# Fitting a minibinder to a tyrosine-rich strand edge

An exposed β-strand poses two chemical problems: its backbone needs hydrogen-bond partners, and its side chains need a complementary surface. In this target, a bacterial SH3 domain-containing protein, the strand carries three consecutive tyrosines, each with a broad ring and a polar tip. All structures and binding outcomes here come from computation, and none has been measured.

Target sequence: MIFAVSLFAFGGSASAATFTPKAEPDVSILASGGTVGIYGANMRSCSKVSCSTITTFSSGKTITGTWVTGEYVQGHYTNSDKWLKVTYAGATGFVSVTTLSYYYGL

Starting 72-residue minibinder: SNFHFNLPAGLNPEEMMKKMEEQVEEQNSPLAQKFLEEFKKAVQEKSGGVMTAEEFHELMAEFHADFLKRNQ

A model of the two together, with the target as the first chain:
């Protein structure tokens, strides 16, 4: 039982450890993601518009993943070379950020 | 009736809300303004406005999806 640590949990800094707890991220939610806008989105086999479509997402679908750089796309919401690498229904694919009306973590 | 939001990495919820307010003003869109007003209420109702960045993104994603369904 470590009672000395709890005595300094909030205040000290010189001899005490810094106690700044950070919320541990949920892998599926925290790093990055977004919501598909009213135009829908293709989940493609690579981060280029020429890549085949694995599946499509309807407006309002929420997706999470990791940001990667790929082909530059001019879209309805933004122009960008960023793509969300997504695992969905057992497949891994890429969604252009330009199809998302909401996105975060970029 | 088109609107959008982006929230850069590394913001806390207060900074995220301010960023959204700026983006609503830049878009000059009645739909974006309605979204912001309703979302602020949802944040307050969820936890009195106290949440982690992760909880903010979860709420924002769920609320945004529902809002799009209700409004288009």
């Amino acid at each position: 039982m470590i009672f000395a640590v709890s005595l300094f949990a909030f205040g000290g800094s010189a001899s005490a450890a810094t106690f700044t707890p950070k919320a541990e991220p949920d892998v599926s939610i925290l790093a990055s993601g977004g919501t598909v806008g009213i135009y829908g989105a293709n989940m493609r086999s690579c981060s280029k518009v020429s890549c085949s479509t694995i599946t499509t997402f309807s407006s309002g679908k929420t997706i999470t993943g990791t940001w990667v750089t790929g082909e530059y796309v001019q879209g309805h919401y933004t122009n960008s070379d960023k793509w969300l690498k997504v695992t969905y229904a057992g497949a891994t694919g890429f969604v252009s950020v330009t199809t998302l009306s909401y996105y975060y973590g970029l | 009736s088109n609107f959008h939001f982006n929230l850069p990495a590394g913001l806390n919820p207060e900074e995220m809300m301010k960023k959204m307010e700026e983006q609503v003003e830049e878009q000059n869109s009645p739909l974006a303004q309605k979204f912001l007003e309703e979302f602020k209420k949802a944040v307050q109702e969820k936890s009195g406005g106290v949440m982690t960045a992760e909880e903010f993104h979860e709420l924002m994603a769920e609320f945004h999806a529902d809002f799009l369904k209700r409004n288009q």

Binder residues F5 and L7 pair their backbones with target S101, Y103 and G105. From the binder's third helix, H57, M60 and H64 meet target Y102, while its loop residues N2 and H4 rest against target Y77. Each variant is built on and compared with the template, the best design so far.

## 1. A65I

A65I is inferior by the score. The alanine, in helix 3, lies against target G60, and with isoleucine the binder cannot be placed reliably. A branched side chain probably needs more room than this close approach allows.

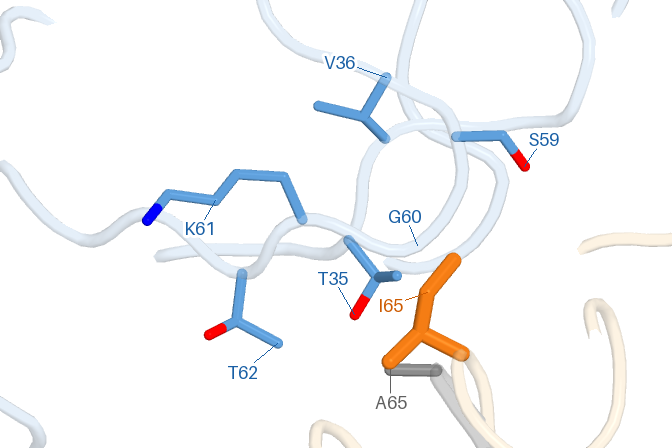
A65I laid onto the earlier pose near target S59, G60 and T62, with the old side chain gray, the new one orange and target residues blue. Throughout, dashed lines are the polar contacts of just the one model drawn; the text goes by what most predictions agree on, which may be fewer bonds.

## 2. H4Y

By the score, H4Y is superior, and it becomes the template. Tyrosine keeps the loop histidine's packing against target Y77 and S101 and also reaches T78. The longer aromatic side chain may cover this patch more fully.

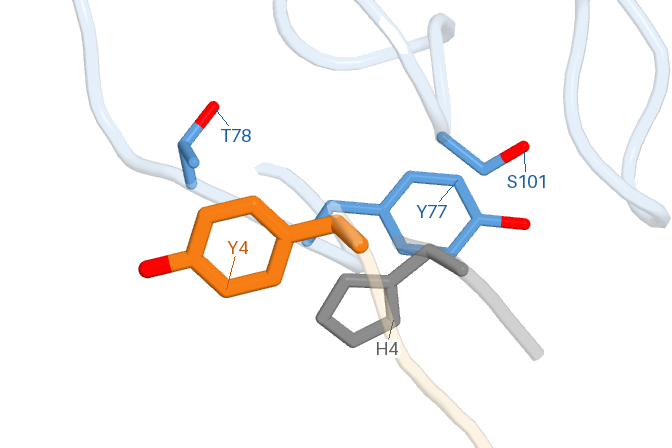
H4Y beside target Y77, T78 and S101.

## 3. N2M/L7M/A53K

N2M/L7M/A53K scores as inferior. In the binder's loop, M2 gives up a hydrogen bond to the backbone of target H76 and adds packing on Y39. Binder M7 preserves the strand contacts, and K53 in helix 3 newly reaches target E24. The lost hydrogen bond is a plausible cost, but the three effects cannot be separated.

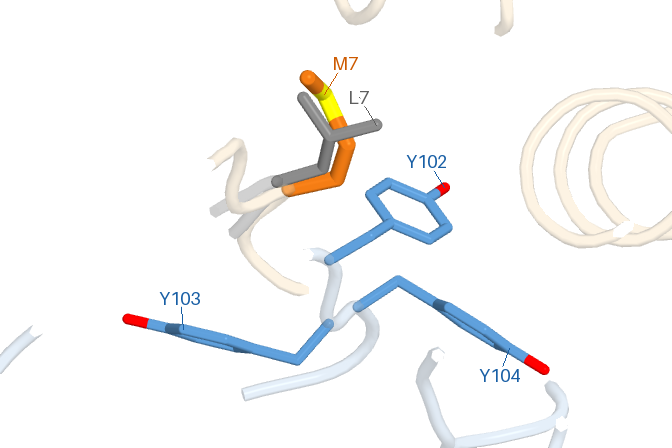
L7M with target Y102, Y103 and Y104.

## 4. M60I

M60I is inferior to the template. Both side chains pack against target Y102 from helix 3, and binder F5 now touches that ring too, so the contacts do not explain the decline. Flexible methionine may fit the helix and ring better than β-branched isoleucine.

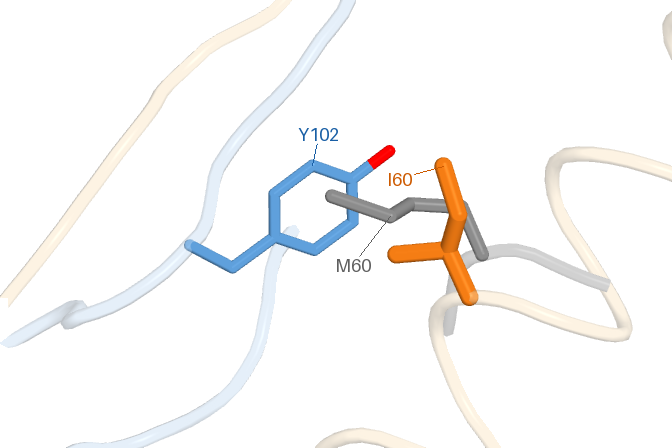
M60I next to target Y102.

## 5. A61E

A61E is about level by the score, so the template stays. Alanine in helix 3 touches target T62; glutamate keeps that contact, adds Y102 and Y104, and hydrogen-bonds to Y104. The cost of stripping water from a carboxylate may cancel these gains.

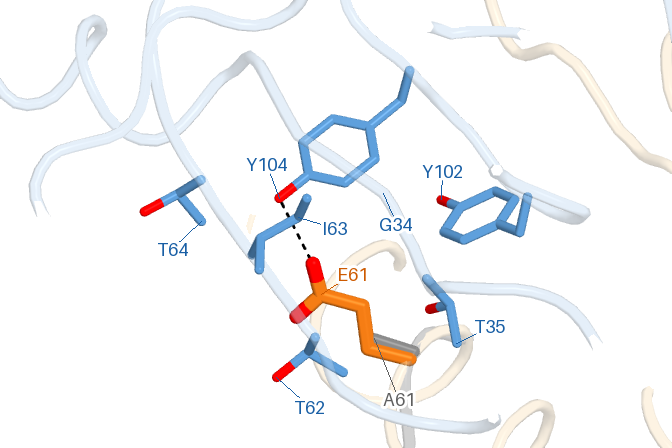
A61E near target T62, Y102 and Y104, with the old binder laid onto the new pose.

## 6. H57I

H57I is superior by the score and is carried forward alongside H4Y. This helix 3 position still packs on target Y104, but the hydrogen bond to target Y102 now comes from its backbone instead of the histidine ring. A nonpolar side chain may suit the tyrosine surface better while the main chain meets the polar need.

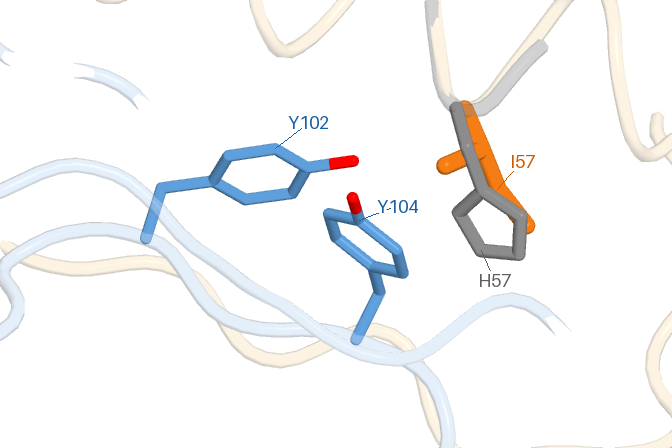
H57I with target Y102 and Y104.

## 7. Q72S

Q72S leaves the score essentially unchanged and is not kept. The binder's terminal glutamine hydrogen-bonds to target S59, whereas the shorter serine finds no lasting partner. That bond, at a presumably mobile chain end, seems to contribute little.

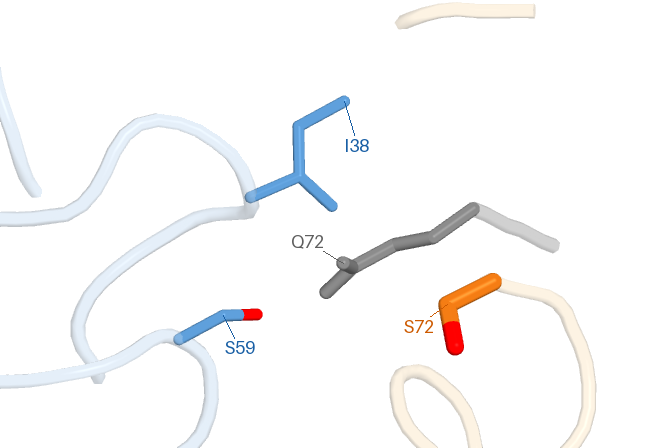
Q72S near target I38 and S59.

## 8. L7I/P13K/A61V

L7I/P13K/A61V is far inferior by the score. In the template, strand residue L7 packs on target Y102 and Y104, P13 in helix 1 grazes target F19, and binder A61 meets target Y102. The variant yields no dependable binding arrangement. Two new β-branched residues near one tyrosine could crowd it, though this variant alone cannot assign blame.

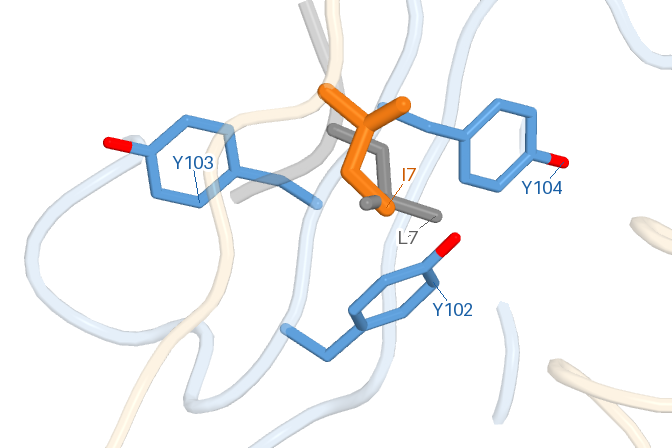
L7I alongside target Y102, Y103 and Y104.

## 9. L7A/E14T/E55R

The score rates L7A/E14T/E55R far inferior. Binder A7 keeps the strand pairing and its contact with target Y104 but no longer reaches Y102. In helix 3, E55R removes a salt bridge to target K22, while T14 in helix 1 picks up target T20 and the backbone of P21. The binder also shifts position. Lost packing and the charge reversal may both contribute.

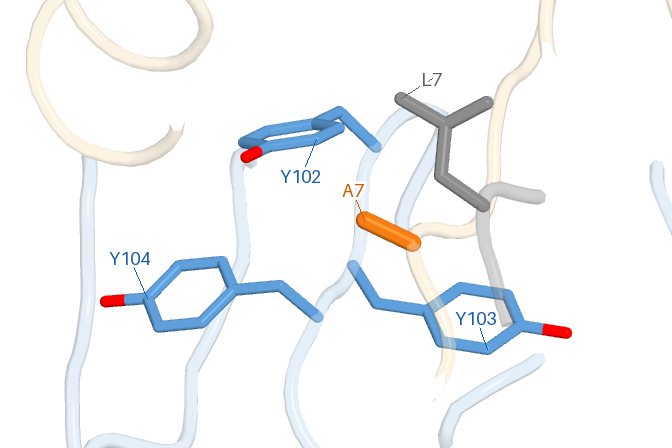
L7A with target Y102, Y103 and Y104.

## 10. A61W

A61W is far inferior to the template. Tryptophan retains alanine's contact with target Y102 and adds G33, G34 and T62, but the binder moves. Its L7 loses target Y104, and its A9 loses both packing on target G105 and a backbone hydrogen bond with L106. The bulky indole appears to make room for itself at the expense of the strand's far end.

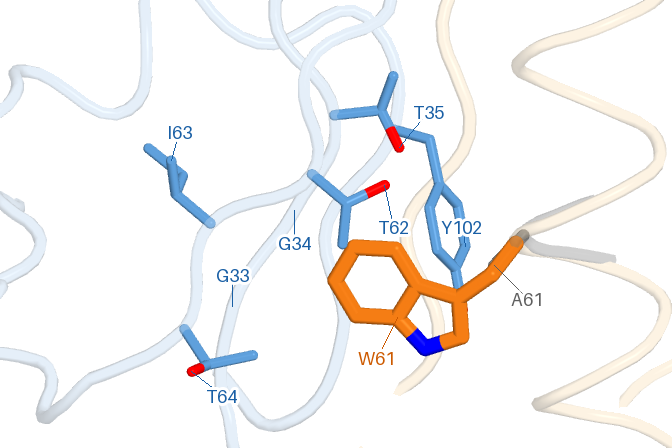
A61W among target G33, G34, T62 and Y102, with the old binder laid onto the new pose.

## 11. H64M

By the score, H64M is far inferior. Methionine packs from helix 3 against the same target residues, T35, S101 and Y102, but lacks histidine's hydrogen bond to S101. Elsewhere, binder L68 gains contact with target I38, and binder Q72 releases target S59. This spot seems to need the polar ring, which nonpolar packing does not replace.

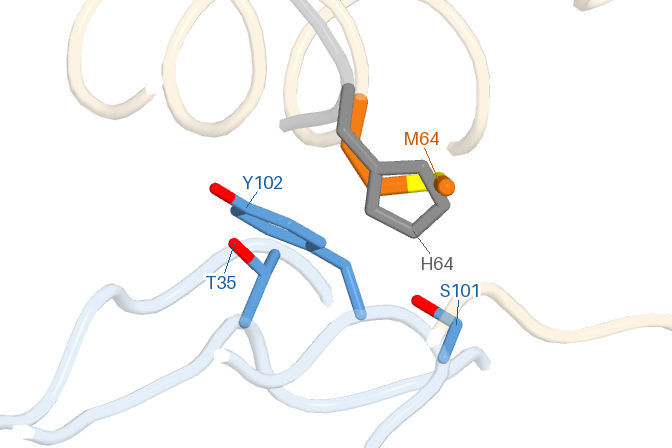
H64M beside target T35, S101 and Y102.

## 12. Y4I/N6P/V50E

Y4I/N6P/V50E scores as far inferior. The template has Y4 on target Y77 and S101, strand residue N6 on target Y103, and loop residue V50 on target T20 and K22. No trustworthy pose emerges for the variant. Proline could distort the strand, but the other changes may also matter.

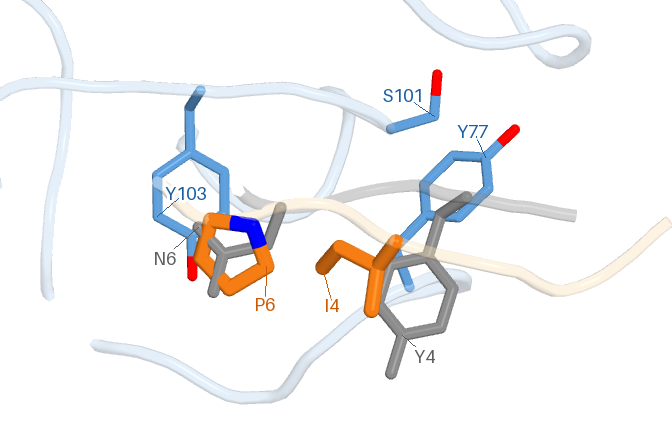
Y4I and N6P with target Y77, S101 and Y103.

## 13. Y4H/E54R/F63H

Y4H/E54R/F63H is superior by the score and becomes the template, retaining H57I. The restored H4 still packs on target Y77 and S101 and adds a hydrogen bond to the Y77 backbone. In helix 3, R54 only brushes target L30, where glutamate had no stable contact, and position 63 stays off the interface. Binder T52 loses target K22.

The contacts offer no clear explanation. Since tyrosine alone was superior to histidine in variant 2, the helix changes may supply the gain or alter what position 4 prefers, but neither is tested alone.

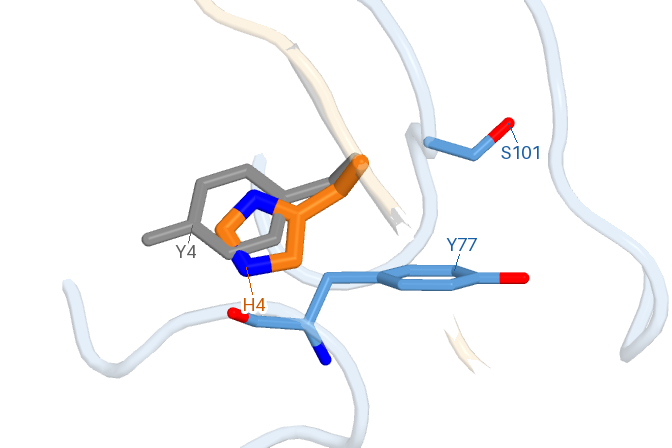
Y4H beside target Y77 and S101.

## 14. F5Y

F5Y proves far inferior by the score. The strand's backbone bonds to target S101 and Y103 persist, and new contacts appear elsewhere with target F19 and T20, leaving the drop unexplained. Possibly the added hydroxyl sits badly in a space suited to a nonpolar ring.

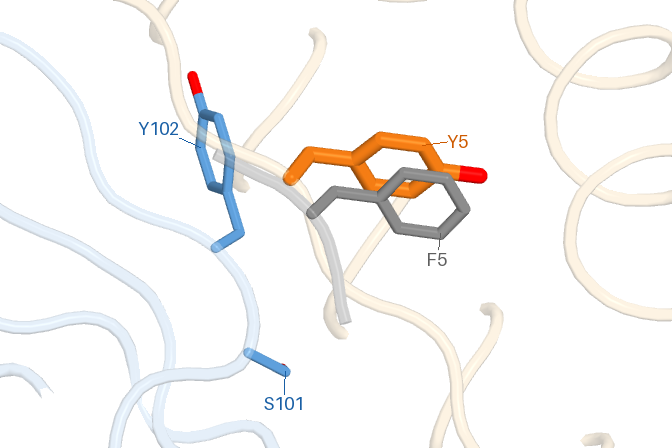
F5Y near target S101 and Y102.

## 15. L68N

L68N is inferior to the template. Leucine in helix 3 lightly covers target T35 through I38, plus S59, G60 and S101. Asparagine exchanges this for a hydrogen bond to S101, while contacts form elsewhere with target F19, K22 and E24. Broad, loose nonpolar coverage seems worth more here than the polar link.

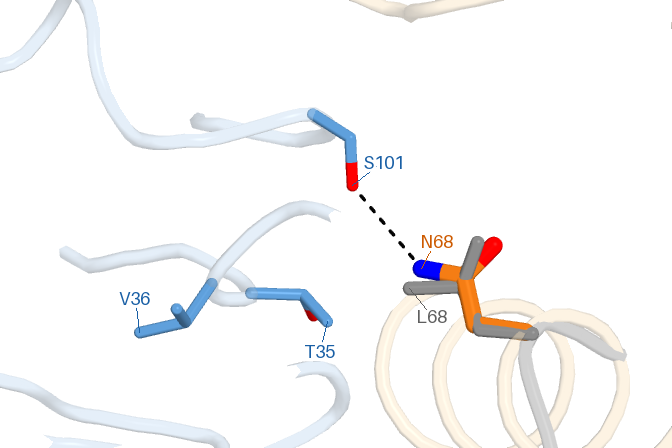
L68N near target T35, V36 and S101, with the old binder laid onto the new pose.

## 16. I57L

The score marks I57L as inferior. Leucine keeps both the backbone hydrogen bond to target Y102 and the packing on Y104, yet the binder settles differently. Because the residues are isomers, side-chain shape probably influences how helix 3 sits.

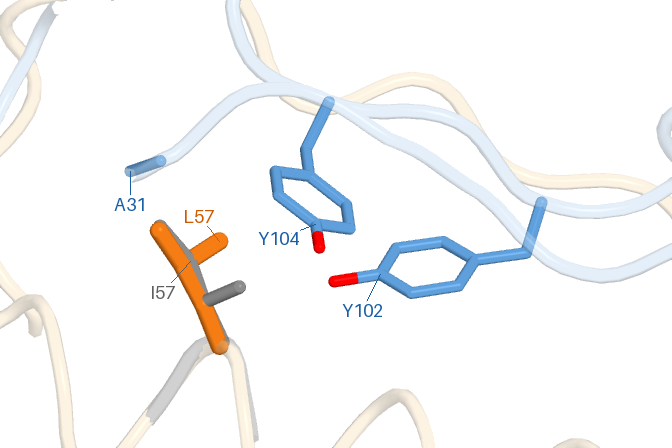
I57L with target A31, Y102 and Y104, the old binder laid onto the new pose.

## 17. A61V

A61V is far inferior by the score. Alanine rests against target Y102, whereas valine leaves the binder's placement uncertain. The longer glutamate was tolerated, so branching next to the helix backbone is a likelier problem than size alone. This change could also account for the outcome of variant 8.

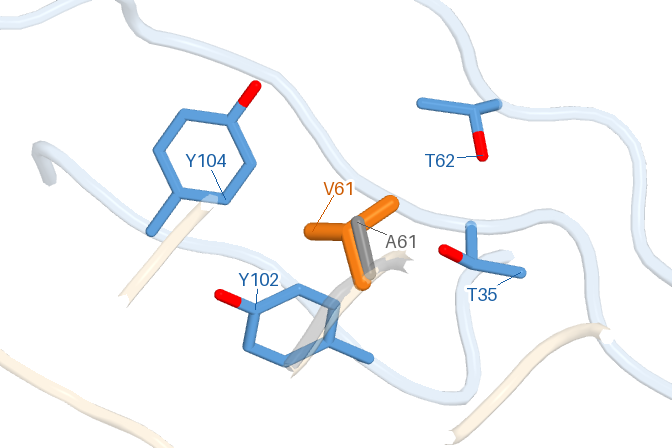
A61V laid onto the earlier pose, near target T35, T62, Y102 and Y104.

## 18. N6P

N6P scores as far inferior. Asparagine packs on target Y103, and with proline no reliable complex is predicted. Proline lacks an amide hydrogen and restricts the backbone, probably disrupting the pairing made by binder F5 and L7 on either side. The same effect may operate in variant 12.

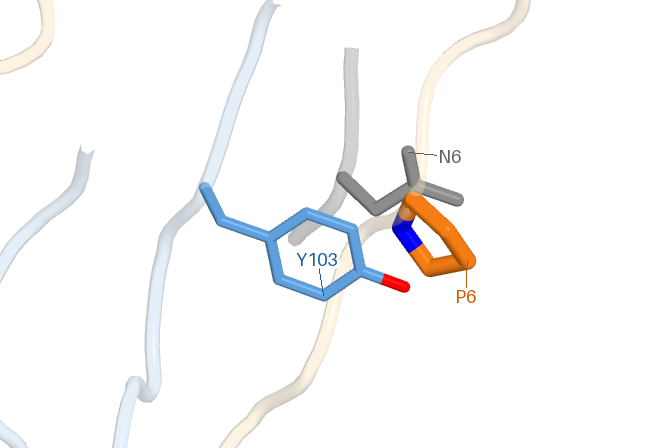
N6P next to target Y103.

## The final design and what the target wants

The best design is variant 13, far superior to the start by the score and with a confidently predicted interface. Its net changes are E54R/H57I/F63H, since position 4 returns to histidine.

Final sequence: SNFHFNLPAGLNPEEMMKKMEEQVEEQNSPLAQKFLEEFKKAVQEKSGGVMTAREFIELMAEHHADFLKRNQ

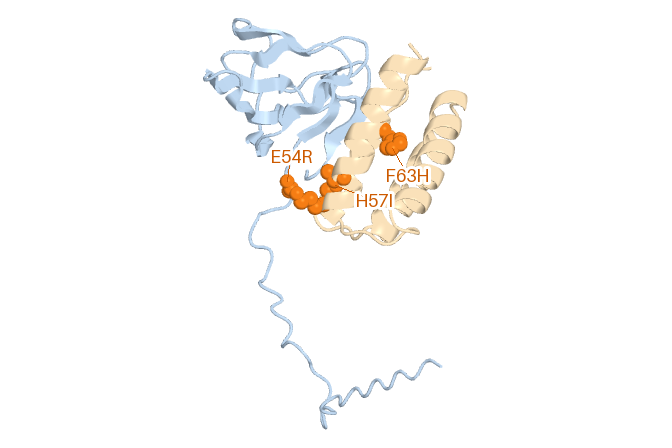
The whole final complex, with the target pale blue, the binder pale orange and side chains that differ from the start as orange spheres.

The predictions favor a binder strand whose positions 5 and 7 pair with target S101, Y103 and G105, extended by a backbone bond from binder A9 to target L106. They prefer phenylalanine to tyrosine at 5 and disfavor proline at 6. Leucine at 7 covers target Y102 and Y104, although its replacements are tested only in combination. In the preceding loop, histidine or tyrosine at 4 suits target Y77, and binder N2 supplies hydrogen bonds.

Along helix 3, the predictions favor isoleucine at 57, methionine at 60, a hydrogen-bonding histidine at 64 and nonpolar leucine at 68. Alanine serves at 61 and 65, with glutamate tolerated at 61. The changes to avoid on this face are β-branching at 60, 61 or 65 and a large ring at 61. Extra contacts alone do not ensure better predicted binding, especially when they displace the paired strand.